# A minibinder along the strand edge of a DUF6292 protein

A tryptophan stands out from an exposed β-strand of the target, a DUF6292 domain-containing protein from Actinophytocola. An 87-residue minibinder lays its second strand along this edge, while its first strand faces an arginine-rich helix and its third pairs with the target's C-terminal tail. All structures here are modeled, so every effect on binding is a prediction, not a measurement.

Target sequence: MELEPRSRTARGLRRYVRLVSEALGQSGDAFWVHVDSPATGYVPLDGRAPAFPDRDLALLWDERHGWCGAIETASGEDLIVLSYLGVDVVPPPRVVAKFAEELIAGMGPGQAEPPAFRSAEADDDLLERLNQYAPAPDLQLI

Starting binder: MKRYILVIITYKGKSLDYTRRLRNDDEKAEIVKEGLKEFAKKFGEIAEKLYRVIDKYGPDELQKLLKEVNSYPGVSLEVYLITEPDN

The two are predicted to dock like this:
């Protein structure tokens, strides 16, 4: 999907990703969202996967596959998916945080195959679910 | 109350929505520069201009930075303060 940056759905996605970041309880506090097609989110993790101790670890979200854990290559140009959460395209933030904790603990959570949350035949409610995360507008242009 | 800086950069129909917690008011320029750097990684056509403008202006020159970036053809840079309740 492609969203206007100030739309309710874009605010909803930004807040949803923010709540995931906050549920992690990390010292890092940056995250970003692309509202172009496909919509994506990125949350850096402080911890690292035990199998890849020299690589930065992050949570990635996209509208088709939901959340996954991924590592950055040495160049920082590419991401390699380690595991997909696989439960739901937008599970509660605490569920995502638990997945991240299990990745860092080396517990092998999630699944190897990308889930197909947005099939061509399925009517989906992603926009409505994201809209429910949108706060009342409180944006001050700088 | 929690405060965040939201940086929205658009170029040729592509956009990045970068967000970071604002702990001190003197961090605003740093956060905007972080958003510009992330955008530059994805869009090499304007990356050189963005890297130069990031180096050109210091932490007290945010409005000059915003004005110059917005003068680039096809570029839109908007910066917002977001205030959210603790929860």
């Amino acid at each position: 999907m492609e969203l206007e940056p100030r739309s309710r759905t874009a605010r909803g996605l930004r807040r949803y990703v923010r709540l995931v970041s906050e549920a992690l309880g990390q010292s890092g506090d940056a995250f970003w969202v692309h509202v172009d097609s496909p919509a994506t989110g990125y949350v850096p993790l402080d911890g690292r996967a035990p199998a890849f101790p020299d690589r930065d670890l992050a949570l990635l979200w996209d509208e088709r596959h939901g959340w996954c854990g991924a590592i950055e290559t040495a160049s920082g140009e590419d991401l390699i998916v380690l595991s997909y959460l696989g439960v739901d395209v937008v599970p509660p933030p605490r569920v995502v945080a638990k997945f991240a904790e299990e990745l860092i603990a080396g517990m092998g959570p999630g699944q190897a195959e990308p889930p197909a949350f947005r099939s061509a035949e399925a009517d989906d409610d992603l926009l409505e679910r994201l809209n429910q995360y949108a706060p009342a507008p409180d944006l001050q242009l700088i | 109350m929690k405060r965040y800086i939201l940086v929205i950069i658009t170029y040729k129909g592509k956009s990045l929505d970068y967000t970071r917690r604002l702990r001190n008011d003197d961090e605003k320029a740093e956060i905007v520069k972080e958003g510009l750097k992330e955008f530059a990684k994805k869009f090499g056509e304007i990356a050189e201009k963005l890297y130069r403008v990031i180096d050109k202006y210091g932490p007290d020159e945010l409005q000059k930075l915003l004005k110059e970036v917005n003068s680039y053809p096809g570029v839109s840079l908007e910066v917002y303060l977001i205030t959210e309740p603790d929860n």

Each trial mutates the running best, initially this starting binder.

## The third helix and the target's tail

Trial 1 makes Gln63Met in the binder's third helix, where the glutamine only grazes target Ile142. The variant's predicted affinity is about the same as that of the running best. Methionine finds no lasting contact, suggesting that this side chain contributes little, and Gln63 stays.

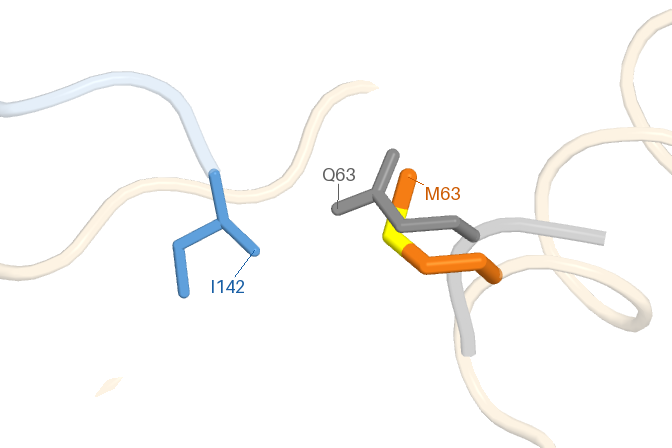
Gln63Met near target Ile142, with the old side chain in gray, the new one in orange and target residues in blue. Each close-up shows one of several predicted models, with close polar atoms joined by dashes; a bond that most other predictions lack is treated as absent in the text.

## The paired strand and the arginine-rich helix

Trial 2 makes Thr19Phe in the second strand, where the threonine rests against target Phe31 and shares a backbone hydrogen bond with it. In the modeled complex, this change reduces affinity. No reliable binding arrangement emerges, perhaps because the ring cannot fit where a small, strand-favoring residue does. Thr19 stays.

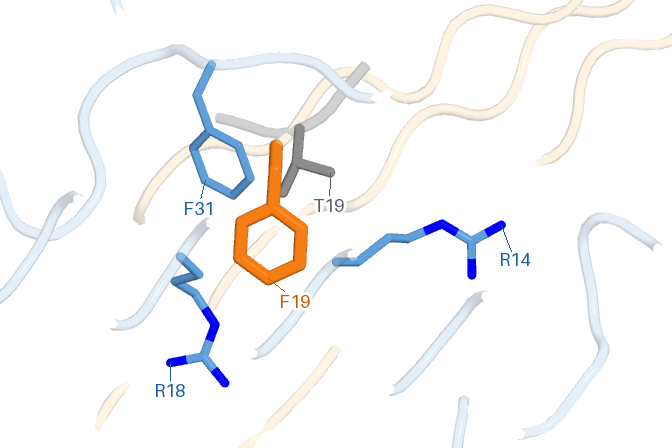
Thr19Phe with target Arg14, Arg18 and Phe31.

Trial 3 makes Asp17Glu on the same strand. The aspartate forms a salt bridge with target Arg14 and meets target Val33 through packing and a backbone hydrogen bond. According to the prediction, the variant binds worse than the running best, and it is dropped. Its placement on the target is uncertain, but since the charge is unchanged, the extra length is a plausible cause.

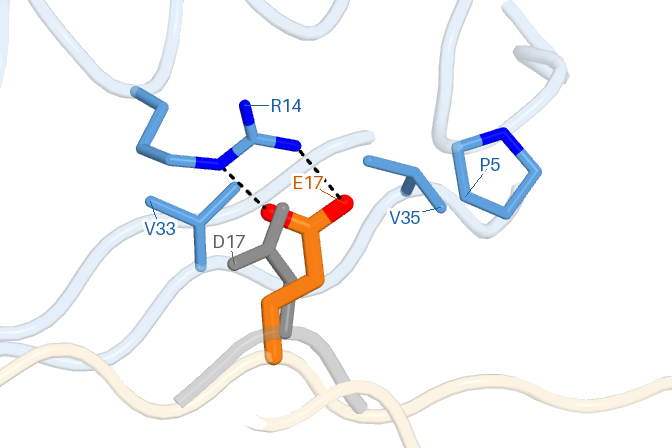
Asp17Glu with target Pro5, Arg14, Val33 and Val35.

Trial 4, Asp17Tyr/Arg23Lys, replaces that aspartate along with a loop arginine that forms a salt bridge with target Asp29. The computed affinity is lower than that of the running best, so neither mutation is kept. The binder again has no dependable position. Tyrosine may crowd the paired strands, although the two effects cannot be separated.

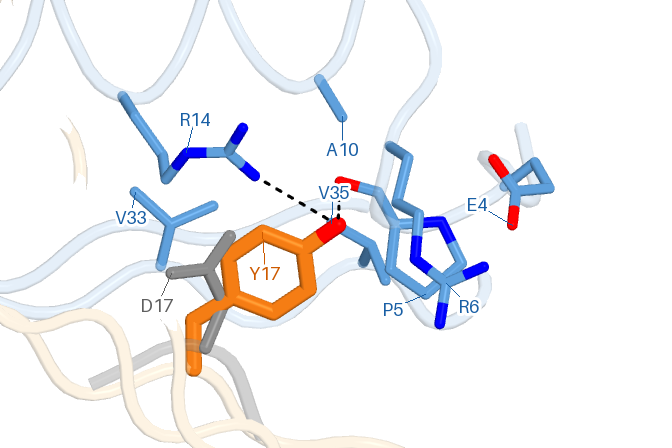
Asp17Tyr among target residues including Pro5, Arg14, Val33 and Val35.

Trial 5, Thr19Arg, returns to the threonine paired with target Phe31. The change is predicted to weaken binding and is discarded. There is no trustworthy complex to inspect, but arginine, like phenylalanine, is larger than threonine and lacks its β-branch, which suggests that shape matters here.

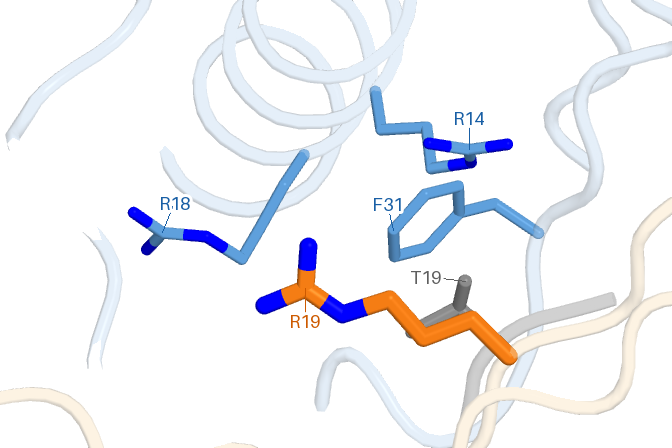
Thr19Arg with target Arg14, Arg18 and Phe31.

Trial 6 makes Leu6Glu in the first strand, where the leucine lies against target Arg14. The prediction has this variant binding better, and it becomes the running best. Glu6 forms a salt bridge with that arginine. The matched charges probably outweigh two losses: the hydrogen bond from binder Ser15's backbone to target Asp36, and the packing of binder Tyr80 against target Gln140.

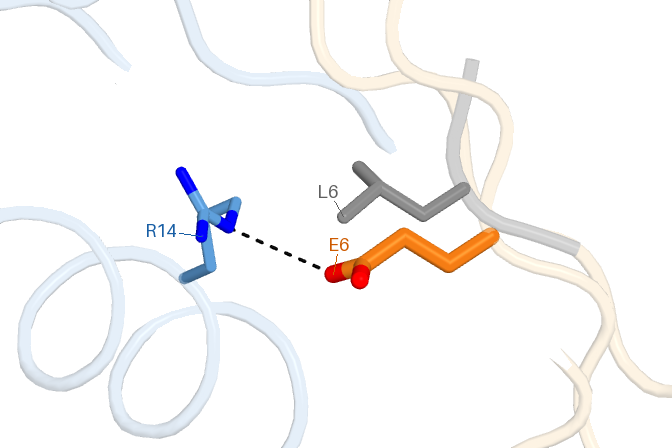
Leu6Glu beside target Arg14.

## The flanks of the interface

Trial 7 makes Leu66Gly in the third helix, where the leucine just brushes target Ile142. Predicted affinity is essentially unchanged, and Leu66 stays. Glycine is equally peripheral, but the pairing with the tail shifts: binder Leu81 loses its backbone hydrogen bond to target Gln140, while binder Val79 and Gln63 gain bonds to the backbone of target Leu141. These exchanges may roughly cancel.

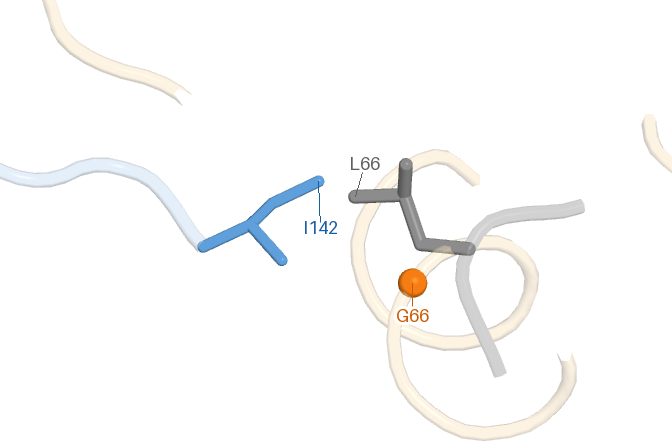
Leu66Gly near target Ile142.

Trial 8 makes Arg20Trp toward the end of the second strand, where the arginine leans on target Ala30. The modeled effect is a loss of affinity, so the mutation is set aside. The binder cannot be placed with confidence; a broad, rigid ring may suit this spot less well than a flexible chain.

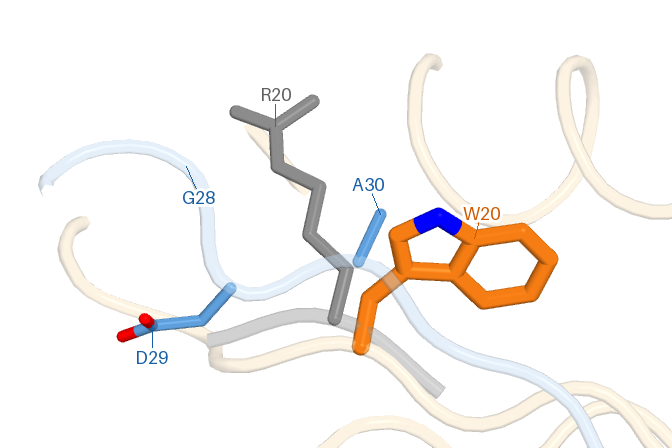
Arg20Trp with target Gly28, Asp29 and Ala30.

Trial 9, Arg20Phe, replaces the same arginine over target Ala30. This variant is expected to bind worse than the running best, and Arg20 stays. Phenylalanine touches both Asp29 and Ala30 of the target, so touching more residues is not sufficient. Both aromatic replacements remove a positive charge near that aspartate, which could contribute to their shared outcome.

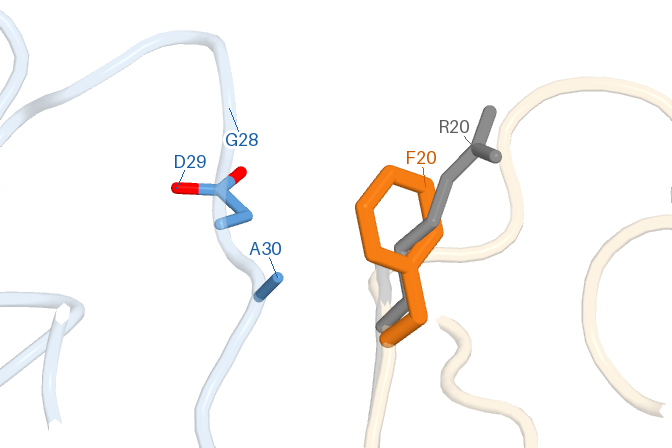
Arg20Phe with target Gly28, Asp29 and Ala30.

## Around target Trp32, Val33 and His34

Trial 10 makes Lys14Arg/Tyr18Gln in the second strand. The lysine contacts target Asp36, and the tyrosine covers target Ala30 and Trp32. Computed affinity falls below that of the running best, and both mutations are dropped. The new arginine still meets Asp36, but the glutamine retains only Trp32, and binder Arg20 and Lys42 lose their respective contacts with target Ala30 and His34. Reduced aromatic packing is a possible cause, though neither mutation is tested alone.

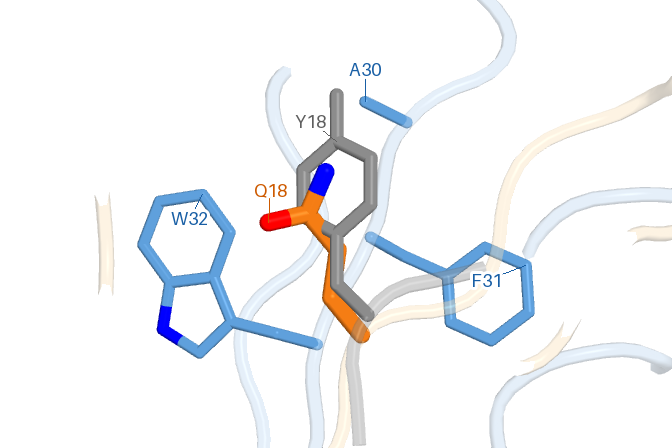
Tyr18Gln with target Ala30, Phe31 and Trp32.

Trial 11 makes Asp17Gly/Arg23Tyr. The aspartate still bridges to target Arg14 and pairs with target Val33, while the loop arginine now only skims target Ser27 and Gly28. In the modeled complex, the pair greatly enhances affinity, and this variant becomes the running best.

Gly17 gives up the salt bridge but keeps the backbone bond, and Tyr23 makes no stable contact. Binder Ser15 gains backbone hydrogen bonds to target Val35 and Asp36. Removing a side chain may let the strands close together, with binder Glu6 already supplying a charge partner for target Arg14. This trial alone cannot divide the credit between the mutations.

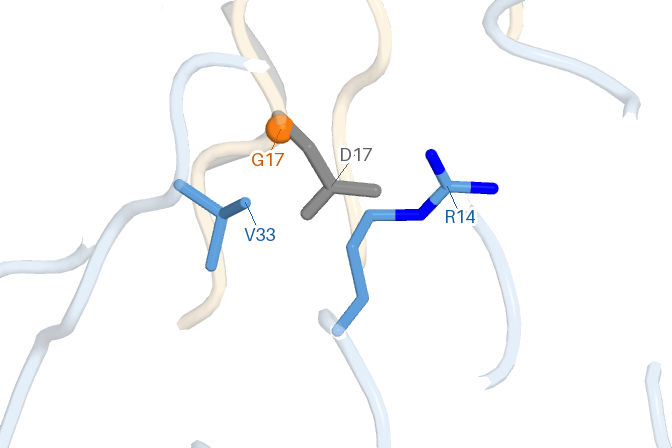
Asp17Gly with target Arg14 and Val33.

Trial 12 makes Phe43Tyr in a binder loop, where the phenylalanine scarcely reaches target Asp36. According to the prediction, the variant binds better than the running best, which it replaces. Tyr43 settles against target His34. Its hydroxyl may favor this ring position in polar surroundings, although no new hydrogen bond to the target appears.

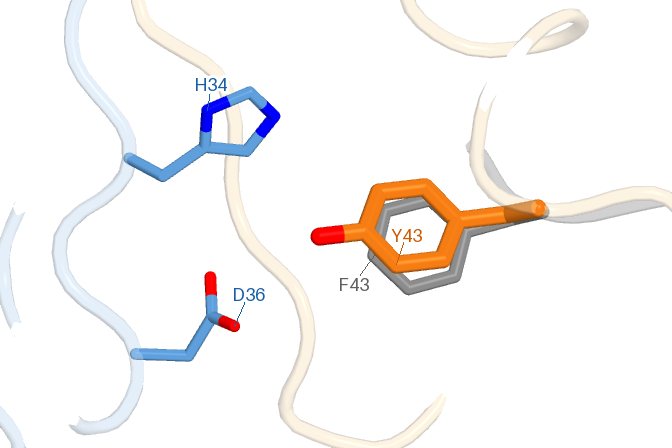
Phe43Tyr with target His34 and Asp36.

Trial 13 makes Leu16Pro in the second strand, where the leucine spans target Trp32 and His34. Predicted affinity is far lower than that of the running best, so Leu16 stays. Proline touches only His34, and new contacts from binder Arg21 and Tyr23 to target Asp29 evidently do not compensate. Besides losing the tryptophan contact, proline probably distorts the strand, because its ring constrains the backbone and removes the amide hydrogen.

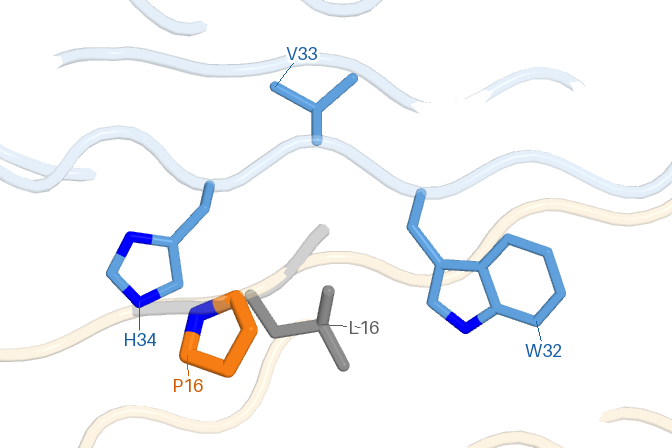
Leu16Pro with target Trp32, Val33 and His34.

## The binder's first helix and the loop before it

Trial 14, Tyr23Arg, restores the original loop residue in place of a tyrosine that lightly touches target Ser27 and Gly28. The change is roughly neutral for computed affinity, and Tyr23 stays. Arginine contacts Ser27 and hydrogen-bonds to its backbone without clear benefit. Since reversing this mutation matters so little, Asp17Gly probably accounts for the gain in trial 11.

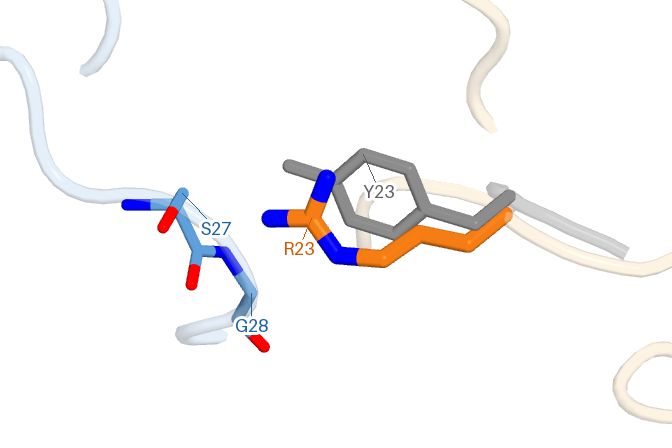
Tyr23Arg with target Ser27 and Gly28.

Trial 15 makes Glu38Asp in the first helix, where the glutamate lies against target Trp32. The variant is predicted to bind far worse than the running best and is discarded. Aspartate still touches the tryptophan, while binder Lys28 loses contact with target Ile142. Aspartate is shorter and less favorable in helices, but the contacts do not explain so large a drop.

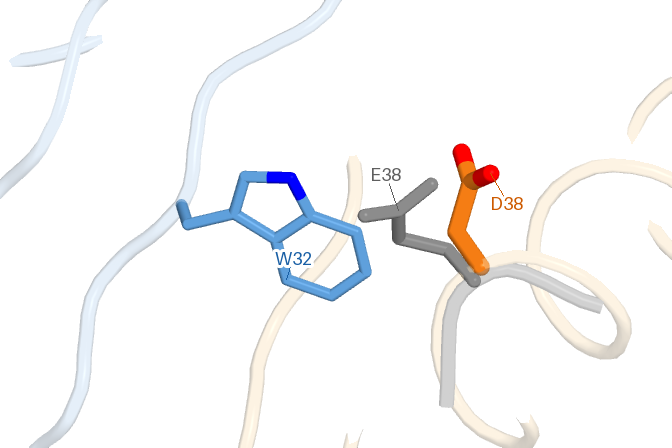
Glu38Asp beside target Trp32, with the old binder superimposed on the new pose.

## The sheet face by target Arg14 and Phe31

Trial 16 makes Ile8Tyr in the first strand, where the isoleucine rests on target Arg14. Modeled affinity is much lower than that of the running best, and Ile8 stays. Tyrosine keeps that contact, reaches target Pro5 and hydrogen-bonds to its backbone. These additions do not account for the loss, though accommodating the ring may strain the interface.

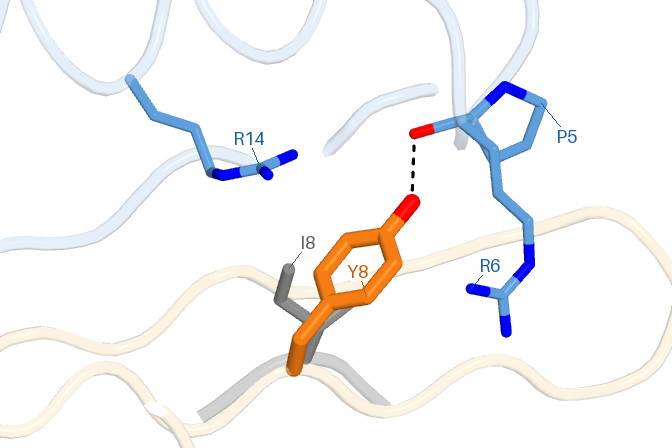
Ile8Tyr with target Pro5, Arg6 and Arg14.

Trial 17 makes Thr19Met, replacing the threonine that packs and pairs with target Phe31. The change sharply reduces predicted affinity and is not kept. Methionine loses both interactions and merely grazes target Asp29 and Ala30, while binder Ile8 and Arg20 lose their packing against the target. As with phenylalanine and arginine, a larger side chain without a β-branch seems to disrupt strand pairing.

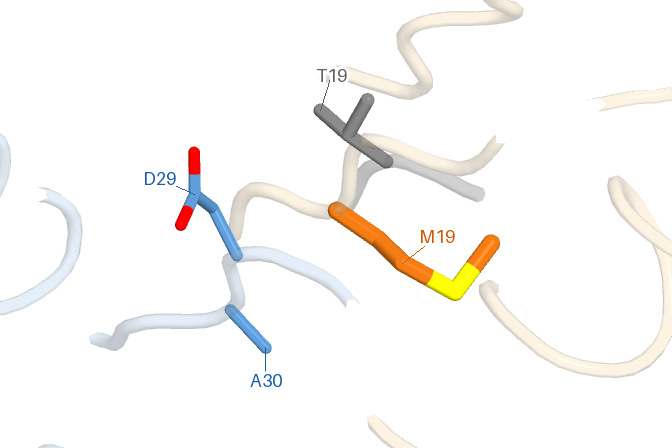
Thr19Met with target Asp29 and Ala30, with the old binder superimposed on the new pose.

## The whole interface

The best design overall carries Leu6Glu/Asp17Gly/Arg23Tyr/Phe43Tyr. It is predicted to bind far better than the starting binder, and its interface is modeled with confidence.

Final binder: MKRYIEVIITYKGKSLGYTRRLYNDDEKAEIVKEGLKEFAKKYGEIAEKLYRVIDKYGPDELQKLLKEVNSYPGVSLEVYLITEPDN

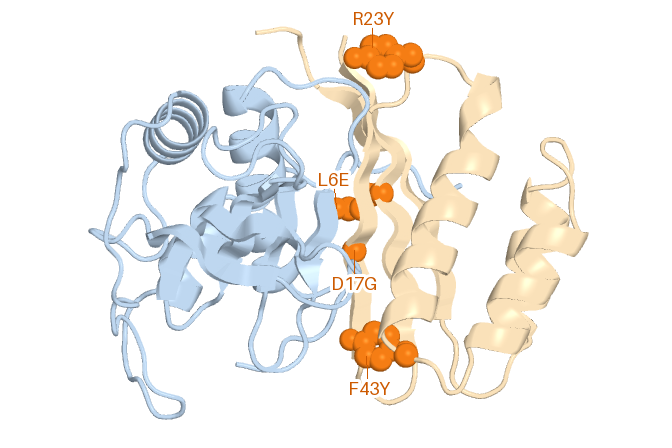
The final complex, with the target in pale blue, the binder in pale orange and side chains that differ from the start as orange spheres.

The predictions favor close backbone pairing with the target's edge strand, with binder Gly17 opposite target Val33 and compact, β-branched Thr19 opposite target Phe31. They also favor covering target Trp32 and His34 with binder Leu16, the aromatic Tyr18 and Tyr43, and the full length of Glu38.

Complementary charges surround this core. Binder Glu6, Glu78 and Glu84 meet target Arg14, Arg6 and Arg18, respectively, and binder Lys2 meets target Glu22. Binder Val79 and Leu81 hold the tail through backbone bonds. Of these positions, only 6 is tested directly.

The mutations tried at binder positions 23, 63 and 66 make little predicted difference. What the predictions disfavor is added bulk at positions 8, 17 and 19, aromatic rings at 20, a shorter acid at 38 and proline at 16 in the pairing strand.